Nanobody substitutions against inositol-1-monophosphatase

The target is inositol-1-monophosphatase from the Parcubacteria group.

Target sequence: MDLLAVAMEAAKKGGAVVSGYFETALLREVKEDKSFVTAADKESETAILAEIKKHFPDHGILSEESAEQKSSSPYQWVIDPLDGTANFLNGIPMFAVSVAVLKDGQPVAGVVYHPIGDSLYAAAKGKGMTWKGKITRVSQDDSEHAMISFGPGKKEKDRLNRLFLNAEHFVKSRRYLAAAALDLAFVARGGTEGFICIGLNKWDYAAGVLLVEEAGGKITDFEGEPWVFGSSDYFIASNGKIHEDLLKLAASAL

Starting nanobody, numbered sequentially along the chain: QVQLVESGGGLVQPGGSLRLSCAASGFTFDEHFMNWVRQPPGKGLEWVSAISPLLDRAYYADSVEGRFTIIRDNDKKMVYLQMTSLKTEDTAVYYCARVRRDPALPLFGSLEPEGQGTQVTVSS

A model of the two together, with the target as the first chain:
Amino acid sequence: MDLLAVAMEAAKKGGAVVSGYFETALLREVKEDKSFVTAADKESETAILAEIKKHFPDHGILSEESAEQKSSSPYQWVIDPLDGTANFLNGIPMFAVSVAVLKDGQPVAGVVYHPIGDSLYAAAKGKGMTWKGKITRVSQDDSEHAMISFGPGKKEKDRLNRLFLNAEHFVKSRRYLAAAALDLAFVARGGTEGFICIGLNKWDYAAGVLLVEEAGGKITDFEGEPWVFGSSDYFIASNGKIHEDLLKLAASAL
Amino acid sequence: QVQLVESGGGLVQPGGSLRLSCAASGFTFDEHFMNWVRQPPGKGLEWVSAISPLLDRAYYADSVEGRFTIIRDNDKKMVYLQMTSLKTEDTAVYYCARVRRDPALPLFGSLEPEGQGTQVTVSS
């Protein structure tokens, strides 16, 4: 079984677990607290790792919910078993599973699974991006018709506020979705035109950056230089058409 | 086809015990939360208990917590409900269930019974 096929199955298994926790809370009015969310994260991770280790027991693992498992293999899996935990906790169905495979530190396969709506985004290097199994690419919209979103790290609220305010003068509309894996998947499928990442963790975006690249999008640092996975947690991803305007936007909010 | 077959019901006095069983087939059992729901006489369905697919995390309605225990066996594709300290209010048809989604409304699921259920009657 190839890397992408295992990533897709692993992401679906994690998503089924998280969806079950979400629906249980909403349908049955079970008392919710942080321990319920922690259970969803850990059981999703268990399902994902079981599928990966079934096929590739010697690959490395980097997951949000557990210690890094180093390996002599050139392959490492980067996992976020539940992206959008605040949305999940508050009953907002914007959450996803993110599974990426690195070879020699660079993404070669990536999957984002949005279990509410059964939306699977998948890419392998050089093979393009699929959404629900269909080859899909970034939009061709210009800045006057563009929607963008933002992914701030914990200490980046002031910069987020400046970017969000200033974006009114550069693009048609702006969103803060609080689920970076979905933010990037939406750029890749042509639903939005750009995403500005401001200090997130690698497991939040490892799969999503490959989705955007394989869908024909553009990713740079805030100076417009090519961005390389692992170089920083600050980047602009877009459909390409609006990228120069997003660079101006990022500069305006320094 | 999905099949859920409930058994183990019966007539019992208040304070008694019963163990219900549910045999499942036709779907990937270890990927689903399994639930017990019940329908008291003349009333709608009410949720009783759920158990997570892999880590056996169990959840209960307030009315049964401390008295009922849900158990699953993924190898045998079975779900059980161990009931103790039964009350007349526990009289109902009991069903095991999985969450089902309407393809037209995929954001919401439901716990509609798929089997015939098993009757539990608690009376003096």

All structures and effects on binding are computed estimates, untested by experiment.

Step 1. Introducing Asn35Tyr/Leu55Asn into the binder leaves its predicted affinity about unchanged. Binder Asn35 has no stable partner, whereas Tyr35 hydrogen-bonds to target Thr24 and rests against Leu27. Binder Asn55 stays against target Glu43 but loses the backbone hydrogen bond that Leu55 makes there, and the binder shifts. Gains and losses may cancel. The starting design remains the baseline.

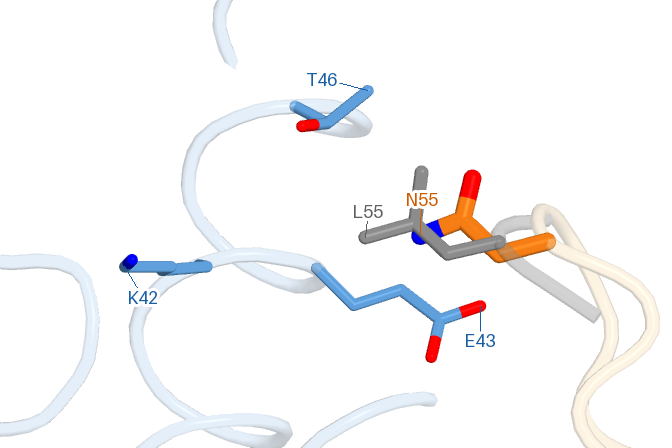
Leu55Asn, with the old side chain gray, the new one orange, and target Lys42, Glu43 and Thr46 blue. Only one of the repeated predictions is pictured each time, with dashes for its possible hydrogen bonds; the discussion ignores those that don't recur across predictions.

Step 2. The Phe33Gln/Tyr59Met variant versus the baseline: the variant is predicted to bind far more weakly. In the baseline, binder Phe33 lies against target Gly20 and Tyr21, and binder Tyr59 meets target Tyr21, Val30 and Phe36. The variant cannot be placed reliably, so its contacts are unknown. Trading two rings for flexible chains plausibly removes flat surfaces around target Tyr21. Neither substitution is kept.

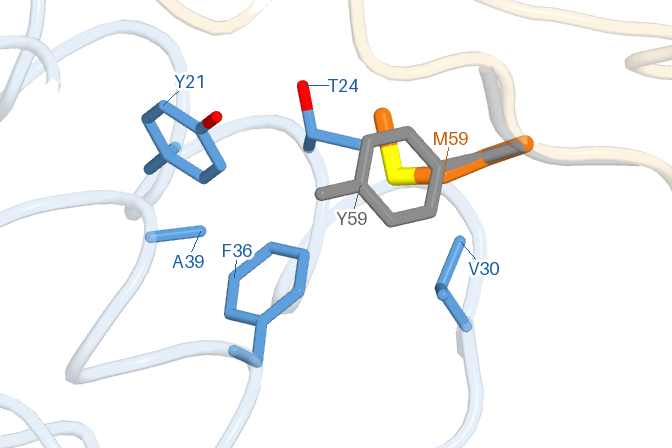
Tyr59Met laid onto the baseline pose, near target Tyr21, Val30 and Phe36.

Step 3. Asn35Pro/Leu107Tyr sharply weakens predicted binding. Binder Leu107 normally touches Pro93 in a target loop, while binder Asn35 has no lasting contact. No dependable complex emerges for the variant. Proline could disturb the nanobody's framework strand, or tyrosine could bring a hydroxyl into a nonpolar spot. The baseline stays.

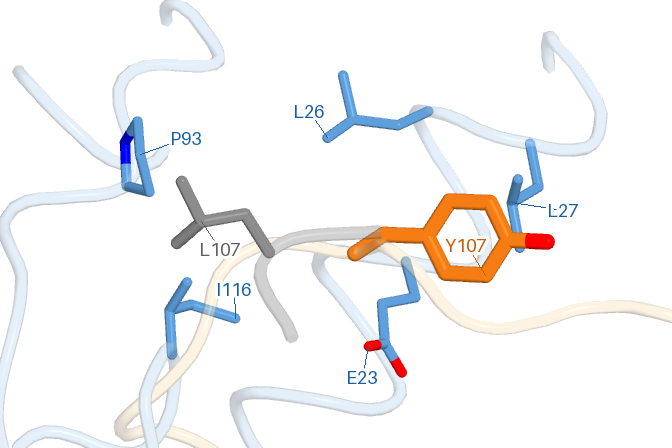
Leu107Tyr superimposed on the baseline pose, with target Leu26, Pro93 and Ile116.

Step 4. Benchmarked against the baseline, Phe33Val/Pro106Asn ranks far lower for predicted binding. The substitutions replace the binder's ring over target Gly20 and Tyr21 and its proline against target Gly117, and the resulting placement is uncertain. Valine may be too short to cover the helix surface that glycine leaves open, and losing proline may loosen the binder's long loop. Both are dropped.

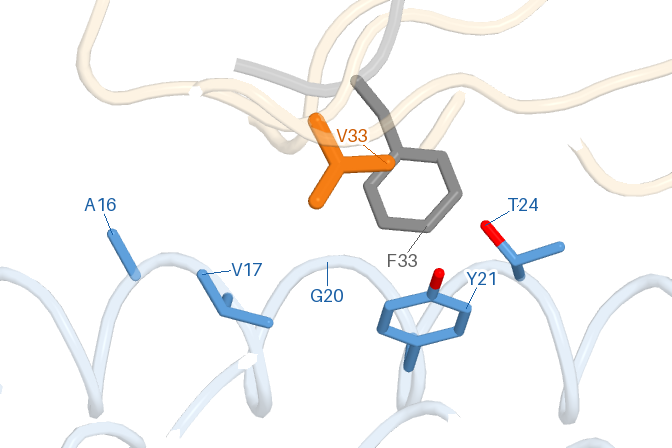
Phe33Val with target Val17, Gly20 and Tyr21.

Step 5. Introducing Phe33His/Leu55Asn greatly decreases predicted affinity, and the pair is set aside. There is no trustworthy pose to compare with the baseline's contacts at target Gly20, Tyr21 and Glu43. Because Leu55Asn is tolerated in step 1, suspicion falls on the smaller, more polar ring at binder position 33, although Tyr35 may have masked a cost in that earlier pair.

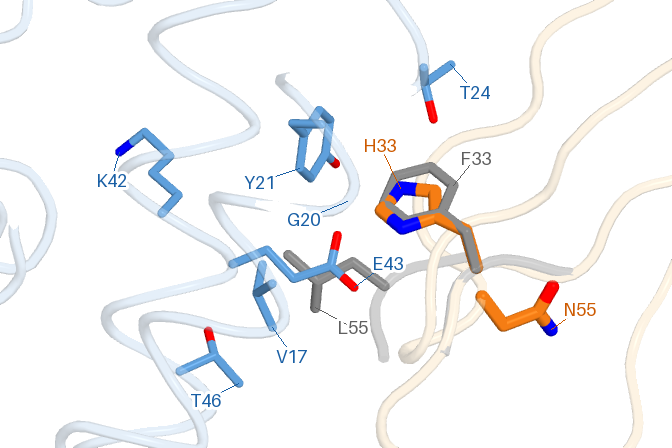
Phe33His/Leu55Asn laid onto the baseline pose, beside target Gly20, Tyr21 and Glu43.

Step 6. Asn35Pro/Tyr59Arg versus the baseline: the variant is expected to bind much more weakly. Its position on the target is unresolved. Arginine would put a charge where binder Tyr59 meets the largely nonpolar target Tyr21, Val30 and Phe36. However, the framework proline from step 3 recurs and could account for the loss alone. Neither is retained.

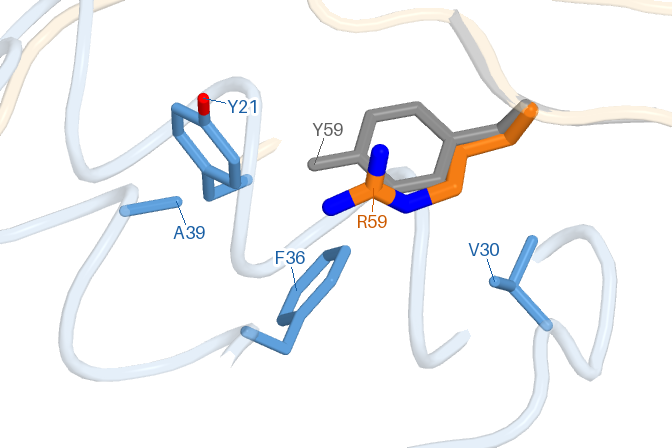
Tyr59Arg overlaid on the baseline pose, with target Tyr21, Val30, Phe36 and Ala39.

Step 7. Pro53Arg/Pro106Tyr severely weakens modeled binding. Binder Pro53 only grazes target Val17 and Glu43, and binder Pro106 sits against target Gly117. The new contacts cannot be assigned. Both substitutions replace a compact, rigid residue with a large one, so crowding or altered loop shape is plausible. The baseline holds.

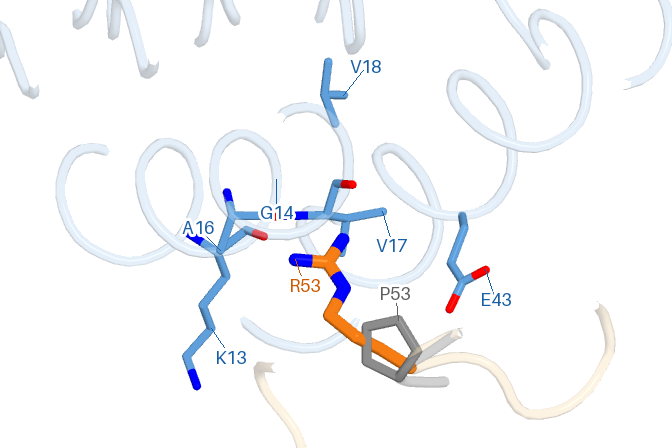
Pro53Arg placed on the baseline pose, near target Lys13, Val17 and Glu43.

Step 8. Compared with the baseline, Pro53Gly/Leu55Ile ranks much lower for predicted binding and is discarded. The variant has no reliable orientation. Glycine frees the backbone and isoleucine branches close to it, so either might distort the loop through which binder Leu54 and Leu55 hydrogen-bond to target Glu43. Crowding at position 53 cannot explain this result.

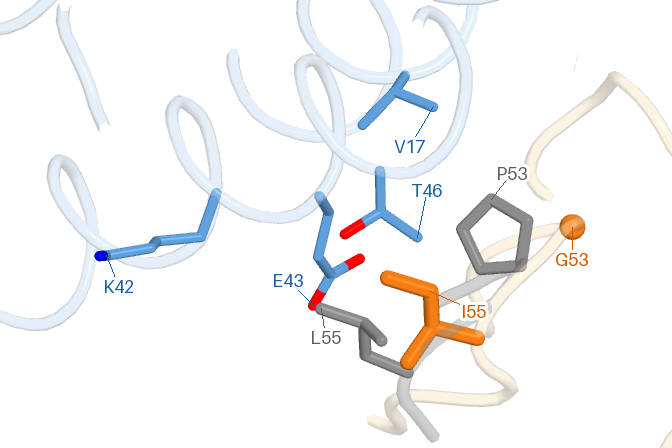
Pro53Gly/Leu55Ile with target Val17, Lys42, Glu43 and Thr46.

Step 9. Introducing Phe33Tyr/Ser52Lys lowers computed affinity by a wide margin. Binder Ser52 fits against target Tyr21 and hydrogen-bonds to Glu43. Lysine complements that glutamate in charge but may be too long for the space, while the added hydroxyl at binder position 33 may crowd the helix near target Gly20. Without a credible pose, both ideas remain inferences. The pair is dropped.

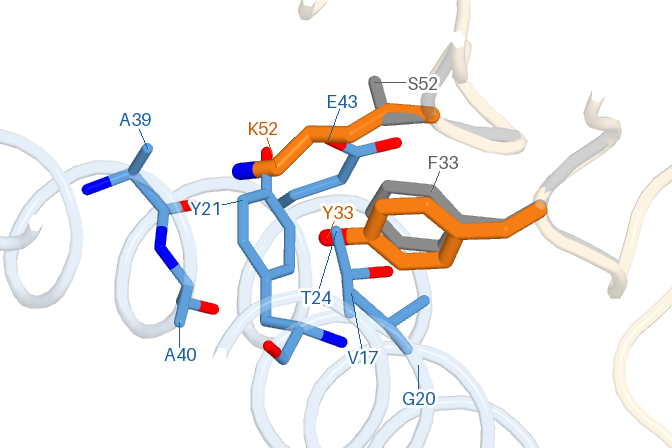
Phe33Tyr/Ser52Lys laid onto the baseline pose, with target Gly20, Tyr21 and Glu43.

Step 10. Leu105Asp/Gly109Val versus the baseline: the variant is predicted to bind more tightly. Binder Gly109 merely brushes target Glu23 and Leu27, whereas Val109 sets a nonpolar side chain against Leu27. Binder position 105 has no persistent contact before or after. Elsewhere, binder Arg101 and Pro106 gain contact with target Ile116, and binder Leu55 with target Thr46. Added hydrophobic packing is a reasonable explanation, though neither substitution is tested alone. This variant becomes the baseline.

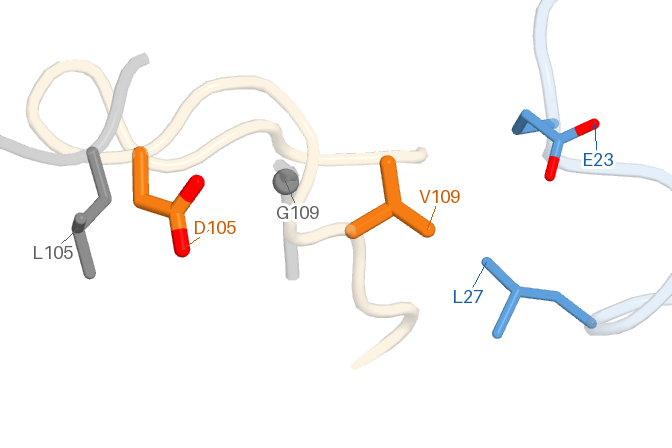
Leu105Asp/Gly109Val with target Glu23 and Leu27.

Step 11. Tyr59Phe/Ser110Gly improves predicted binding. In the current baseline, binder Tyr59 contacts target Val30 and Phe36. The pose shifts, and Phe59 lies among target Tyr21, Thr24, Arg28 and Phe36, while binder Gly110 gives up serine's faint contact with target Leu27. Binder Ser52 and Arg57 gain packing with target Tyr21, and binder Val99 with target Glu23. Contacts with target Ala16 and Thr46 are lost, as is a hydrogen bond to the Ser19 backbone. Removing either hydroxyl may let the binder settle more favorably. Both substitutions carry forward.

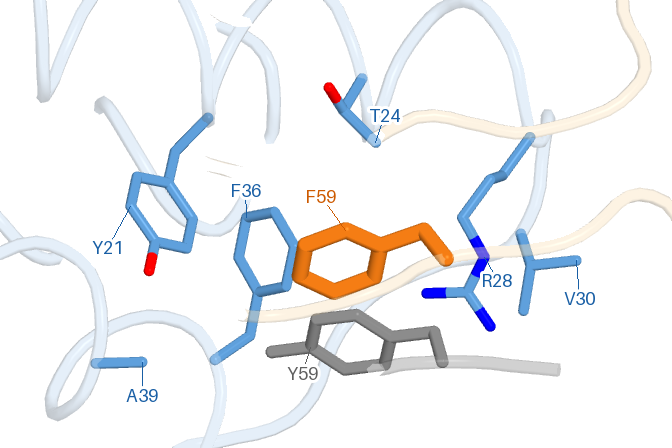
Tyr59Phe among target Tyr21, Thr24, Arg28 and Phe36.

Step 12. Benchmarked against the baseline, Val99Ala/Leu107Phe ranks higher for predicted binding. Binder Ala99 retains little of valine's contact with target Glu23. Binder Phe107 meets target Pro93, where leucine touches both Pro93 and Phe22. Aromatic rings often stack well on proline, but the contacts alone do not explain the gain. The pair joins the baseline.

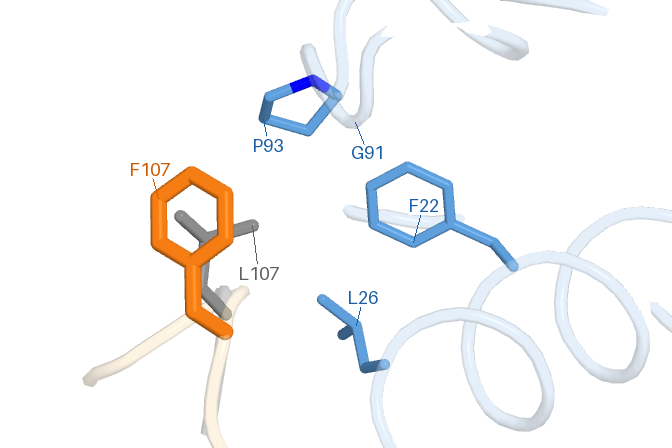
Leu107Phe near target Phe22, Leu26, Gly91 and Pro93.

Step 13. Introducing Leu55Val/Arg101Ala greatly reduces predicted affinity. Binder Arg101 forms a salt bridge with target Glu23, hydrogen-bonds to Ser19 and the Pro115 backbone, and leans on Ile116. Ala101 offers only packing and a backbone hydrogen bond with Glu23. Binder Val55 still touches target Glu43, but the backbone hydrogen bonds from binder positions 54 and 55 both disappear. New contacts with target Lys13, Pro93 and Gly117 apparently cannot offset the damage to two polar anchors. Neither substitution is kept.

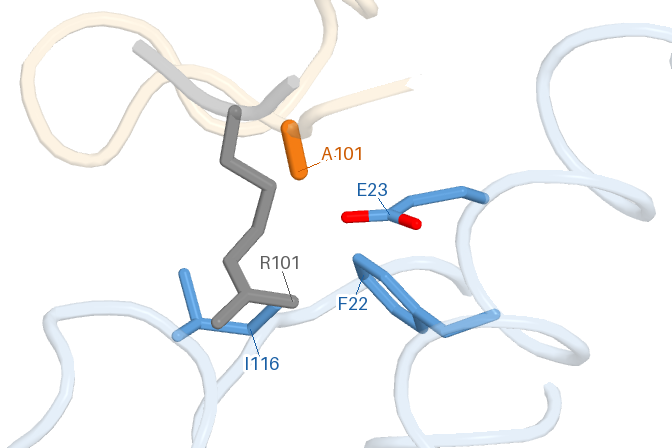
Arg101Ala, with the old binder laid onto the new pose, near target Phe22, Glu23 and Ile116.

Step 14. Asn35Ile/Phe59Trp versus the baseline: the variant is modeled as binding far more weakly. Binder Ile35 makes fuller contact with target Leu27 than asparagine does, and binder Trp59 keeps phenylalanine's partners, target Tyr21, Thr24, Arg28 and Phe36. The contacts do not account for the loss. Strain from the larger ring or the framework change is possible. The baseline is unchanged.

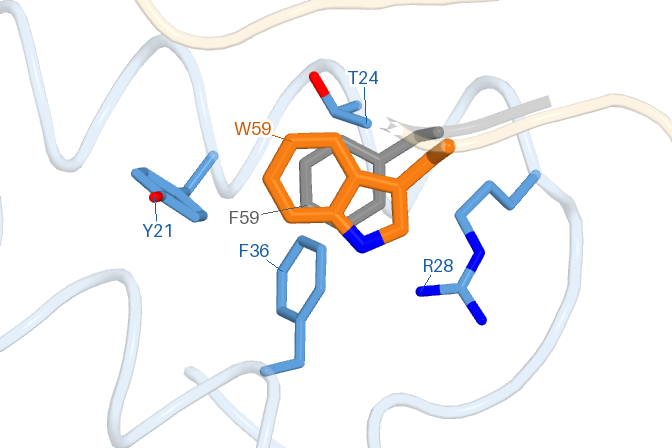
Phe59Trp with target Tyr21, Thr24, Arg28 and Phe36.

Step 15. Leu54Lys/Leu55Arg strongly weakens predicted binding. Both binder leucines rest on target Glu43 and form backbone hydrogen bonds with it, and Leu54 also reaches target Ala47. Neither new residue holds a stable contact, and binder Ser52 loses target Tyr21 and Glu43 as well. This glutamate seems to need a precisely seated loop more than nearby positive charge. The leucines stay.

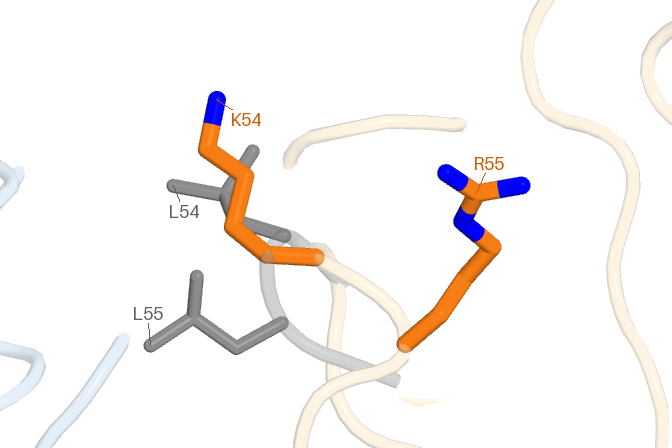
Leu54Lys/Leu55Arg, with the old binder laid onto the new pose and no target residue close enough to draw.

Step 16. Set against the baseline, Phe33His/Pro53Lys ranks far lower for computed binding. The variant cannot be positioned with confidence. Histidine again replaces the binder's nonpolar ring over target Gly20 and Tyr21, and lysine replaces the proline that skims target Val17 and Glu43. Poorer packing or a reshaped loop would both fit earlier steps. The pair is discarded.

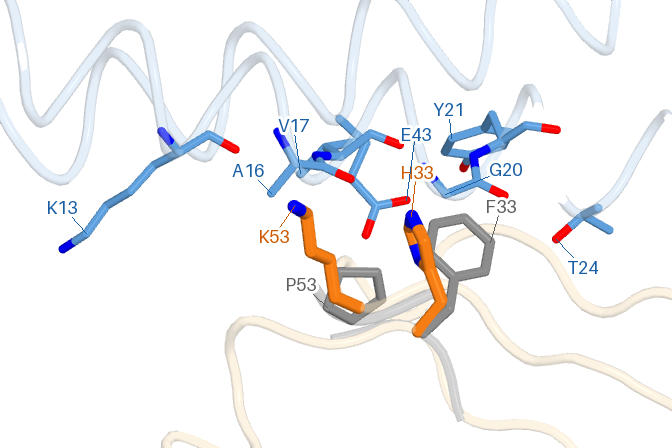
Phe33His/Pro53Lys overlaid on the baseline pose, near target Val17, Gly20, Tyr21 and Glu43.

Step 17. Introducing Ser52Asp/Phe107Tyr causes a large drop in predicted affinity, with no dependable bound structure. Aspartate would place a negative charge where binder Ser52 hydrogen-bonds to target Glu43, probably repelling it. Tyrosine adds a hydroxyl to the ring facing target Pro93 and, as in step 3, accompanies a loss without being isolated as its cause. Neither is adopted.

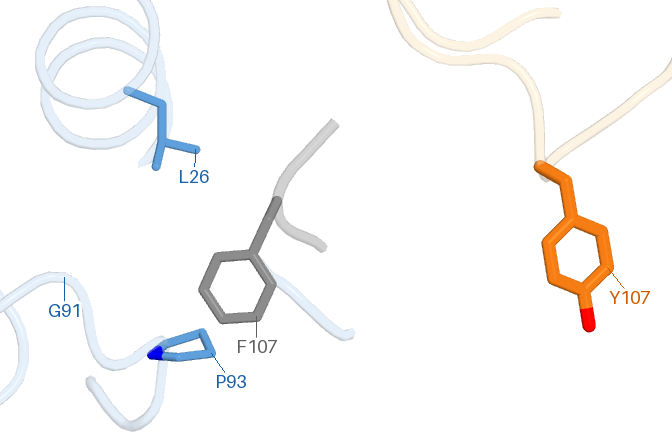
Phe107Tyr laid onto the baseline pose, with target Leu26, Gly91 and Pro93.

The best design overall is the step 12 variant, carrying Tyr59Phe/Val99Ala/Leu105Asp/Leu107Phe/Gly109Val/Ser110Gly. It ranks far above the start for predicted binding, and its interface is modeled with confidence.

Final sequence: QVQLVESGGGLVQPGGSLRLSCAASGFTFDEHFMNWVRQPPGKGLEWVSAISPLLDRAFYADSVEGRFTIIRDNDKKMVYLQMTSLKTEDTAVYYCARARRDPADPFFVGLEPEGQGTQVTVSS

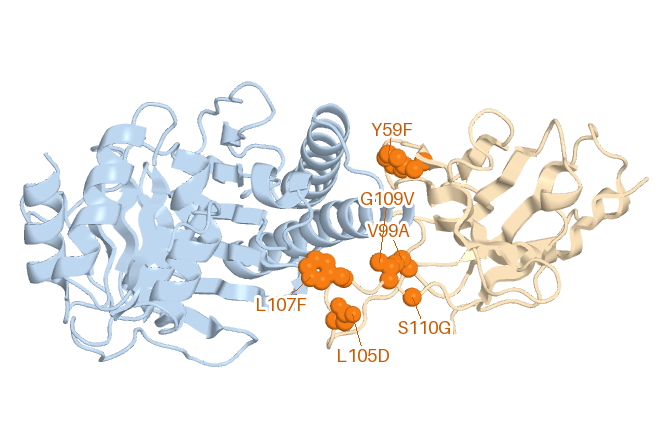
The final complex, with the target pale blue, the binder pale orange, and side chains that differ from the start as orange spheres.

The predictions favor a binder that covers this mostly helical site with closely fitted nonpolar side chains. Phenylalanine suits binder position 33 over target Gly20 and Tyr21, position 59 among target Tyr21, Thr24, Arg28 and Phe36, and position 107 against target Pro93. Binder Val109, Trp47 and Leu111 gather around target Leu27. Small residues are accommodated at binder positions 99 and 110.

They also favor keeping the polar anchors. Target Glu43 takes hydrogen bonds from the binder's small, neutral Ser52 and the backbone of Leu54 and Leu55, in a loop probably shaped by Pro53. Target Glu23 pairs with binder Arg101, and target Lys13 with binder Glu31, which is never varied.

Binder changes to avoid are charges at positions 52 to 55, replacement of Phe33, Arg101, Pro53 or Pro106, proline at 35, tyrosine at 107, and a flexible, charged or oversized side chain at 59. Because every substitution is tested in a pair, each single-position preference remains an inference.